The binder covers a patch of strands, loops and helix on the Arm DNA-binding domain-containing protein of Campylobacter. It is a 93-residue minibinder that meets this surface mainly with its first helix and a long loop.

Target sequence: MLTQKDIDNLEIKDKRYMISVGEPKELYVRVNPTGKKVFYLRTSKFKNFITIGECQKGVLNVTNAREKAKDLLNQCMMENLSAKMIRL

Starting binder: MLSLKEKFIIGFLRFDEDSYEAKKKKDKKLLFQARDNFLRVAREIAEESGDPEVIKAADDMKEVFDADDDPIDEEGGQNIFPILQVVKALESQ

Folding the sequences together gives this model.
């Protein structure tokens, strides 16, 4: 589970990369070569990552991102449909 | 018989899969086709509902999609907020 200090200290590389934040397990952070960090949600219900938002002091930190991720998971997990129903 | 909400969610899940595959192929034509198909489905559902709140939510969603100038980012995320607003409006019927 990454803390905000851990996220702030993530290495900025020549190519963007994505790593798990750890809680919830579906929460990820992408680190861009510019230093920009964006939180994403990955769930088995969707093929695409779901954008949560950019990590910015006073706007969105890892604590708020966890709260938003959990809220989105609750909304998505309440749907009765699955990806397999698309093919019917 | 599927409800309007169920039809909308199925349409979105199809768009999610089709757009994901288009992004993997870096094929803008397929991506815009997937988007246009989903916007057509959403418009048809909104019109069938006759509900001003559903119609506004679908129009707002279309505006978000129309504003996206570079949708092909392979690692870009889906902005799910406008989709959830249409679902919420359909739930209030």
């Amino acid at each position: 589970m990454l803390t905000q200090k851990d996220i702030d200290n993530l290495e900025i590389k020549d190519k963007r990369y994505m790593i798990s934040v750890g809680e919830p397990k579906e929460l990820y952070v992408r680190v861009n070569p510019t230093g920009k960090k964006v939180f994403y949600l990955r769930t088995s219900k969707f093929k695409n990552f779901i954008t949560i938002g950019e990590c910015q002091k006073g706007v969105l930190n890892v604590t708020n991102a966890r709260e938003k991720a959990k809220d989105l998971l609750n909304q998505c997990m309440m749907e009765n449909l699955s990806a397999k129903m698309i093919r019917l | 018989m599927l409800s309007l909400k169920e039809k909308f969610i199925i349409g979105f899940l199809r768009f999610d899969e089709d757009s994901y595959e288009a992004k993997k192929k870096k094929d803008k034509k397929l991506l815009f086709q997937a988007r246009d198909n989903f916007l057509r489905v959403a418009r048809e559902i909104a019109e069938e509902s006759g509900d001003p709140e559903v119609i506004k939510a679908a129009d707002d969603m279309k505006e978000v999609f129309d504003a996206d100038d570079d949708p092909i980012d392979e690692e870009g995320g889906q902005n799910i907020f406008p989709i959830l607003q249409v679902v919420k409006a359909l739930e209030s019927q």

All structures and binding effects here are computed, and none has been checked by experiment. Each round makes substitutions in the template, the best binder so far.

Problem 1. The binder takes L to A at position 13 and E to S at position 75. L13 rests on target F46 and I86, while E75 pairs with target R16 and hydrogen-bonds through its backbone to target R30. How well does the variant bind?

Solution. About as well as before, by prediction, so the template stands. A13 only grazes target A83, and S75 only grazes the arginines. The contacts do not explain why these losses are tolerated.

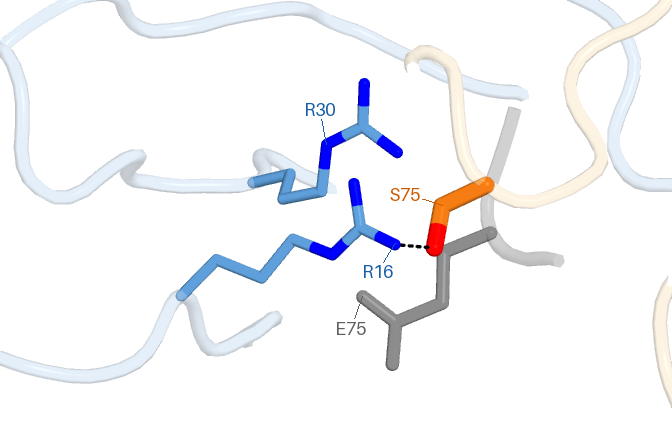
E to S at position 75, with the old side chain gray, the new one orange, and target R16 and R30 blue. In every panel, a dashed line is a polar contact in that particular model; some don't hold up in repeat predictions, and the text doesn't count them.

Problem 2. Consider L to V at position 84 and E to A at position 91. In the binder's fourth helix, L84 brushes target L72 and Q75, and E91 lies near target E79. Worth it?

Solution. Probably, yes. A gain is predicted, and this becomes the template. V84 brushes target Q75 and M77, A91 makes no lasting contact, and binder I9 and F12 settle against target M77. Removing repulsion between two glutamates may help, though neither substitution is tested alone.

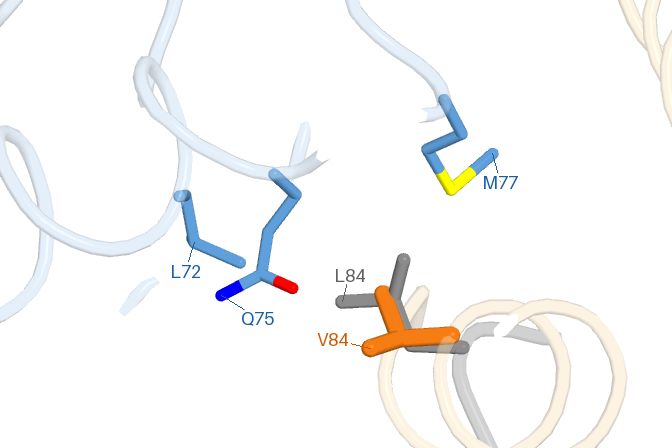
L to V at position 84, beside target L72, Q75 and M77.

Problem 3. This round brings E to K at position 17, P to D at position 71 and F to Q at position 81. Of the old residues, only E17 has a steady partner, target K47. Would the variant outcompete the template?

Solution. Plausibly it would; predicted binding improves, and all three carry forward. K17 skims target K47, Q81 skims target L72, and D71 has no steady partner. Such faint contacts leave the gain unexplained.

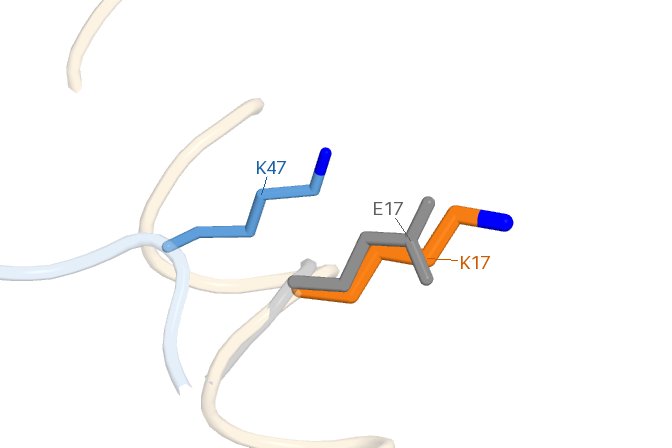
E to K at position 17, beside target K47.

Problem 4. Binder L13 lies against target F46 and L81, and S19 hydrogen-bonds to target N48. After L to A at position 13 and S to T at position 19, how well does it bind?

Solution. Less well, the prediction suggests. T19 keeps the hydrogen bond, but A13 scarcely reaches target A83. The binder shifts, and its I9 and F12 leave target M77. Lost nonpolar packing may matter in this combination.

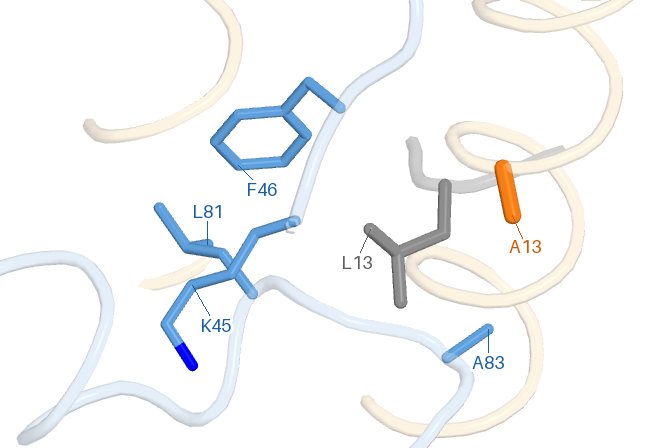
L to A at position 13, near target F46, L81 and A83.

Problem 5. Take I to H at position 9 and V to L at position 84, where I9 sits on target M77 and V84 on target Q75. Are they worth making?

Solution. Probably not; binding is predicted to fall sharply. L84 still meets target Q75, but H9 only brushes target E79, N80 and I86 as the binder moves. The more polar histidine may be a poor partner for methionine.

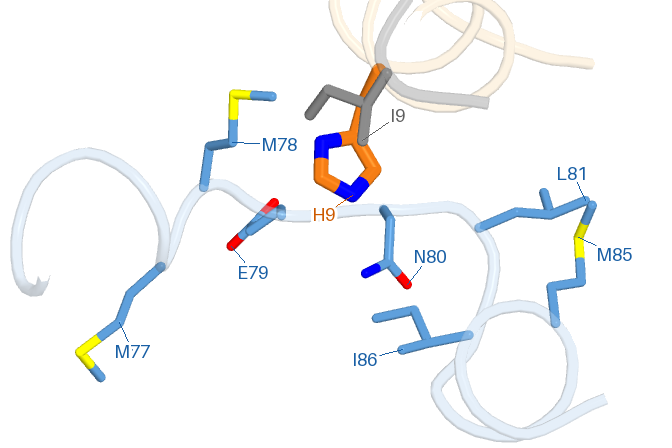
I to H at position 9, near target M77, E79, N80 and I86.

Problem 6. Binder F12 and I80 both touch target F46 and M77, and I80 also meets target I50. Would F to Y at position 12 with I to F at position 80 beat the template?

Solution. No, it is expected to lose. Both retain target F46, and F80 touches target I50 and C76, but neither keeps target M77. An added hydroxyl and a bulky ring may fit this nonpolar cluster poorly.

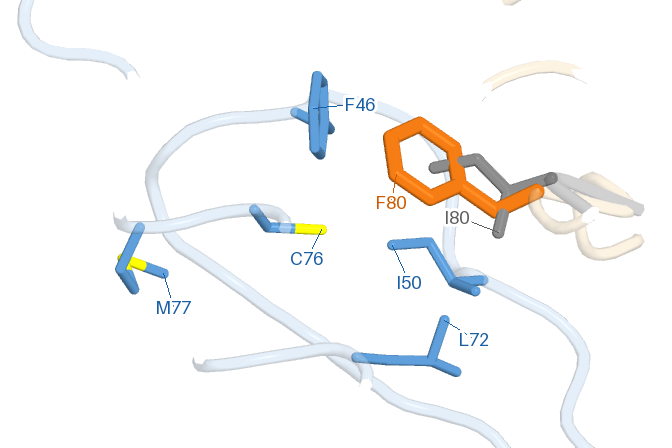
I to F at position 80, among target F46, I50, C76 and M77.

Problem 7. The substitutions are E to K at position 6, D to Y at position 16 and E to W at position 75. E6 and E75 form salt bridges with target K84 and R16, respectively, while D16 hydrogen-bonds to target K47 and N48. How does binding fare?

Solution. It is predicted to be much weaker. The binder cannot be placed reliably, so its new contacts are unknown. A small carboxylate suits a loop's backbone amides, and tyrosine probably cannot replace it; losing both glutamates may also hurt.

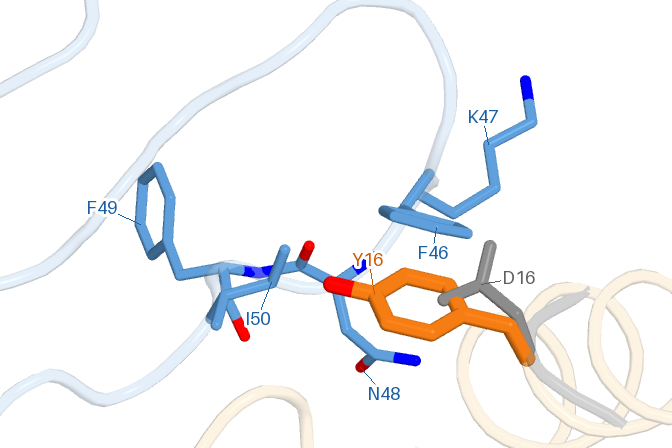
D to Y at position 16, overlaid on the template's pose beside target F46, K47 and N48.

Problem 8. Binder I10 leans on target M85, and L13 on target F46 and L81. Is it worth making I to A at position 10 and L to I at position 13?

Solution. Probably not, as modeled binding falls. In a shifted pose, A10 meets target I86 and I13 meets target F46 and A83. These contacts may not make up for binder I9, F12 and I80 leaving target M77.

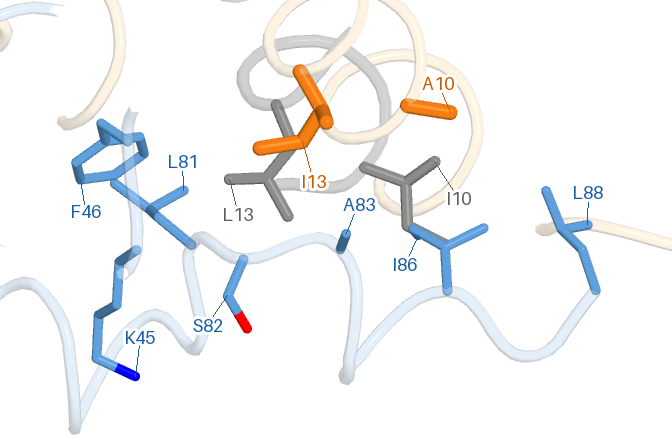
L to I at position 13 and I to A at position 10, near target F46, A83 and I86.

Problem 9. This round makes D to Y at position 73, G to M at position 77 and V to Q at position 84. D73 pairs with target R16 and R30, G77 skims target Y40, F49 and T51, and V84 touches target Q75. Would the variant outcompete the template?

Solution. No, it is predicted to lose badly. Q84 hydrogen-bonds to target Q75, but binder Y73 and M77 find no steady partners. The pose changes, and binder Q78 loses its backbone bond to target F49, suggesting a loosened loop.

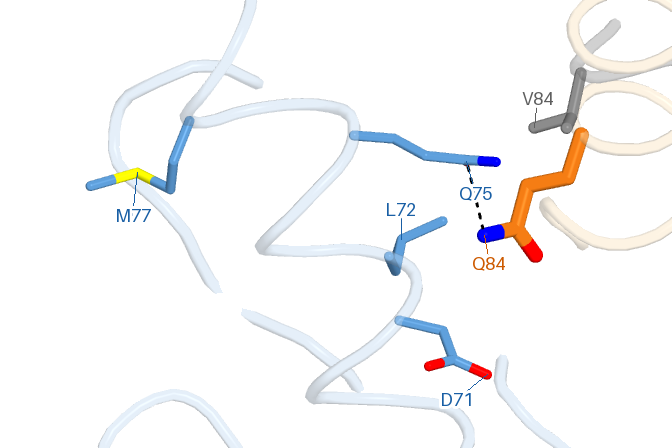
V to Q at position 84, beside target L72, Q75 and M77.

Problem 10. Binder L2 touches target M85 and L88, F12 touches target F46 and M77, and D73 pairs with target R16 and R30. After L to F at position 2, F to Y at position 12 and D to A at position 73, how well does it bind?

Solution. Weaker binding is expected. F2 lies on target K84 and L88, and Y12 keeps both partners, but A73 holds nothing. The missing salt bridges are a plausible cause.

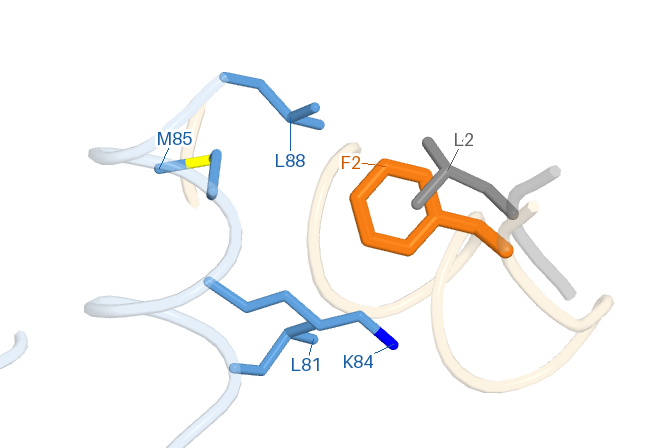
L to F at position 2, near target K84, M85 and L88.

Problem 11. Consider L to W at position 2 and G to M at position 77. L2 rests on target M85 and L88, and G77 grazes target Y40, F49 and T51. Worth it?

Solution. Probably not; a drop is predicted. W2 meets target K84 and L88, and binder M77 gains backbone bonds to target F49 and T51. However, binder K23 loses target N48 and binder D73 loses target R16. Replacing a flexible glycine may rearrange the loop at a cost.

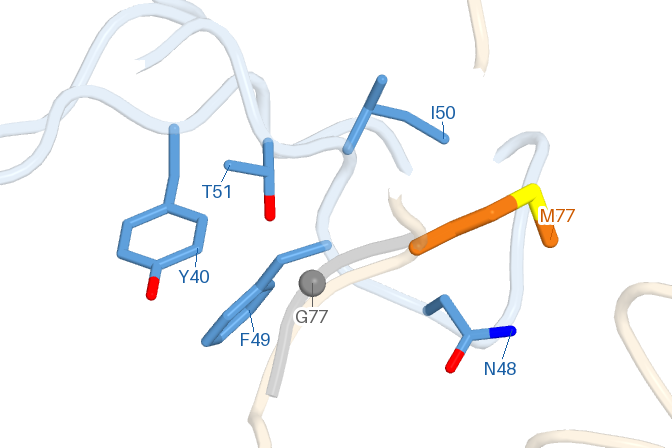
G to M at position 77, beside target N48, F49 and T51.

Problem 12. Binder E6 contacts target K84 and M85, G76 brushes target R30, N48 and F49, and I80 nestles among target F46, I50 and M77. Would E to K at position 6, G to Q at position 76 and I to A at position 80 beat the template?

Solution. No, computed binding is far weaker. K6 touches target E79, Q76 has no steady partner, and A80 hardly reaches target I50, T51 and L72. Alanine is probably too small for this nonpolar patch, though the other substitutions may contribute.

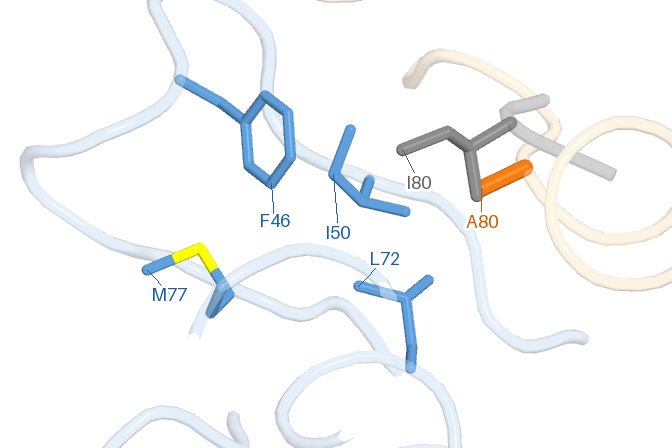
I to A at position 80, among target F46, I50, L72 and M77.

Problem 13. The binder takes D to W at position 16, S to L at position 19 and V to I at position 84. D16 hydrogen-bonds to target K47 and N48, S19 to target N48, and V84 touches target Q75. How well does it bind now?

Solution. Far less well, by prediction. The binder shifts, with W16 spreading over target N48, I50, M85 and L88 and bonding to the backbone of target F46. L19 lies against target N48, and I84 keeps target Q75. Added bulk apparently cannot replace the polar network.

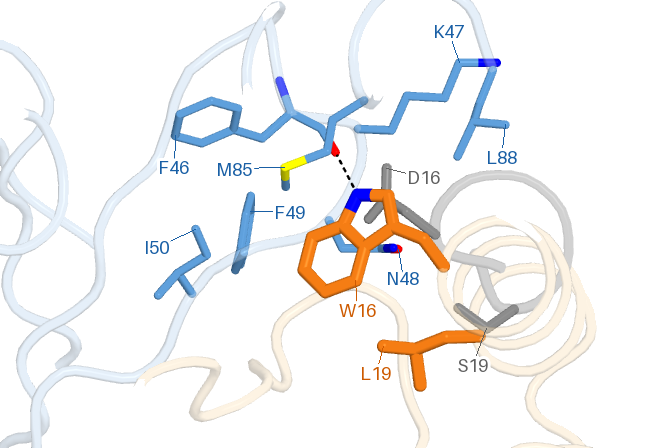
D to W at position 16 and S to L at position 19, near target F46, K47 and N48.

Problem 14. Binder I10 touches target M85, F12 touches target F46 and M77, and Q78 pairs backbone to backbone with target F49 and T51. Are I to M at position 10, F to K at position 12 and Q to F at position 78 worthwhile?

Solution. Probably not; a large loss is predicted, and no trustworthy pose emerges. One possible reason is the cost of burying a charged lysine against nonpolar side chains.

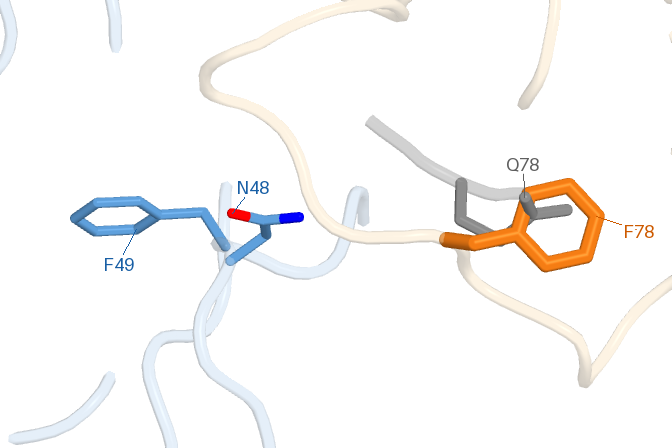
Q to F at position 78, with target N48 and F49.

Problem 15. This round brings E to M at position 6, Y to F at position 20 and Q to P at position 78. E6 contacts target K84 and M85, Y20 covers target K47 and N48, and Q78 bonds to target F49 and T51. Would the variant outcompete the template?

Solution. No, it is expected to trail far behind. The binder shifts, M6 just reaches target E79, and F20 keeps its partners. P78 retains the bond to target T51 but not F49. Proline has no amide hydrogen to donate, which likely weakens the strand pairing.

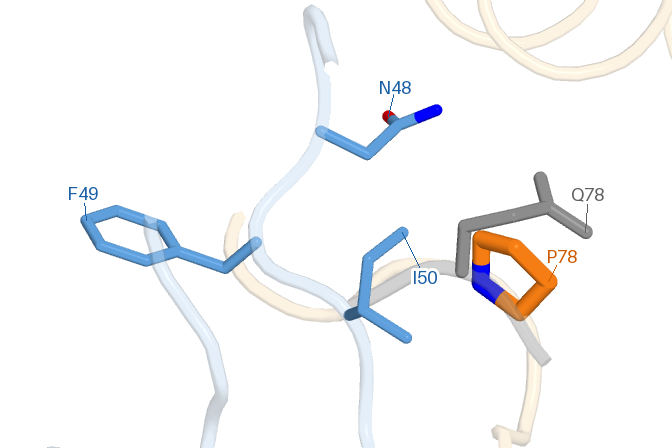
Q to P at position 78, beside target N48, F49 and I50.

Problem 16. Binder L2 touches target M85 and L88, L13 touches target F46 and L81, and A57, in the third helix, has no steady target contact. After L to Y at position 2, L to A at position 13 and A to T at position 57, how well does it bind?

Solution. Better, by prediction, and this becomes the template. Y2 grazes target L88, T57 remains without a partner, and A13 fits against target A83 and I86. The binder shifts, its I9 and F12 leaving target M77 while its K5 gains a salt bridge and hydrogen bond to target E79. A13 also appears in a tie and a loss, so the gain probably depends on the combination.

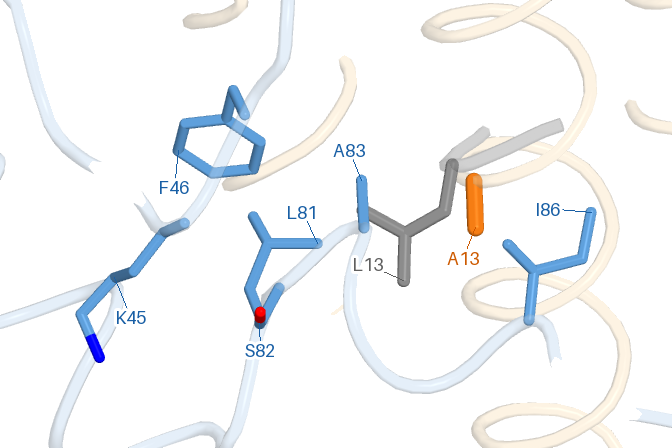
L to A at position 13, near target F46, L81, A83 and I86.

The best design combines the substitutions of rounds 2, 3 and 16, and is predicted to bind far better than the starting binder.

Final binder: MYSLKEKFIIGFARFDKDSYEAKKKKDKKLLFQARDNFLRVAREIAEESGDPEVIKTADDMKEVFDADDDDIDEEGGQNIQPIVQVVKALASQ

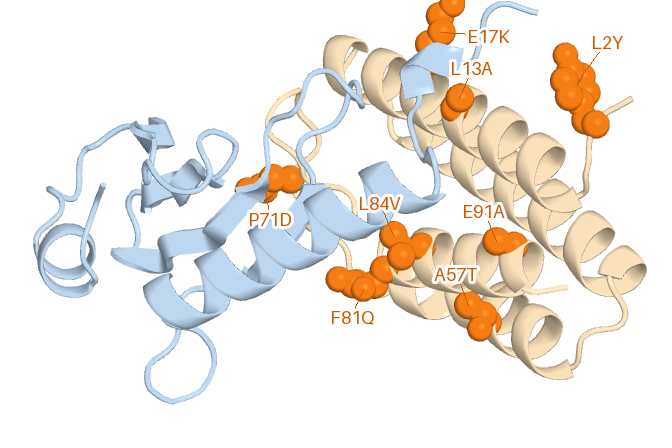
The whole final complex, with the target pale blue, the binder pale orange and side chains that differ from the start as orange spheres.

The predictions favor small polar side chains facing the target loop at K47 and N48: aspartate at binder position 16 and serine at 19, supported by Y20 and K23. They favor nonpolar I9, F12 and I80 in the binder, which between them cover target F46, I50, L72 and L81. Losing target M77 accompanies many setbacks, yet the best design does without that packing.

In the binder's loop, the models favor acidic residues at 69, 71, 73 and 75 facing target R16 and R30, glycines at 76 and 77, and a backbone at 78 that can pair with target F49 and T51. Near target E79, they favor binder K5 and an uncharged position 91. They argue against aromatics at binder position 16, charge at 12, histidine at 9, proline at 78, loss of the acid at 73, and much smaller or larger side chains at 80. Every round changes several residues, so each of these preferences is an inference.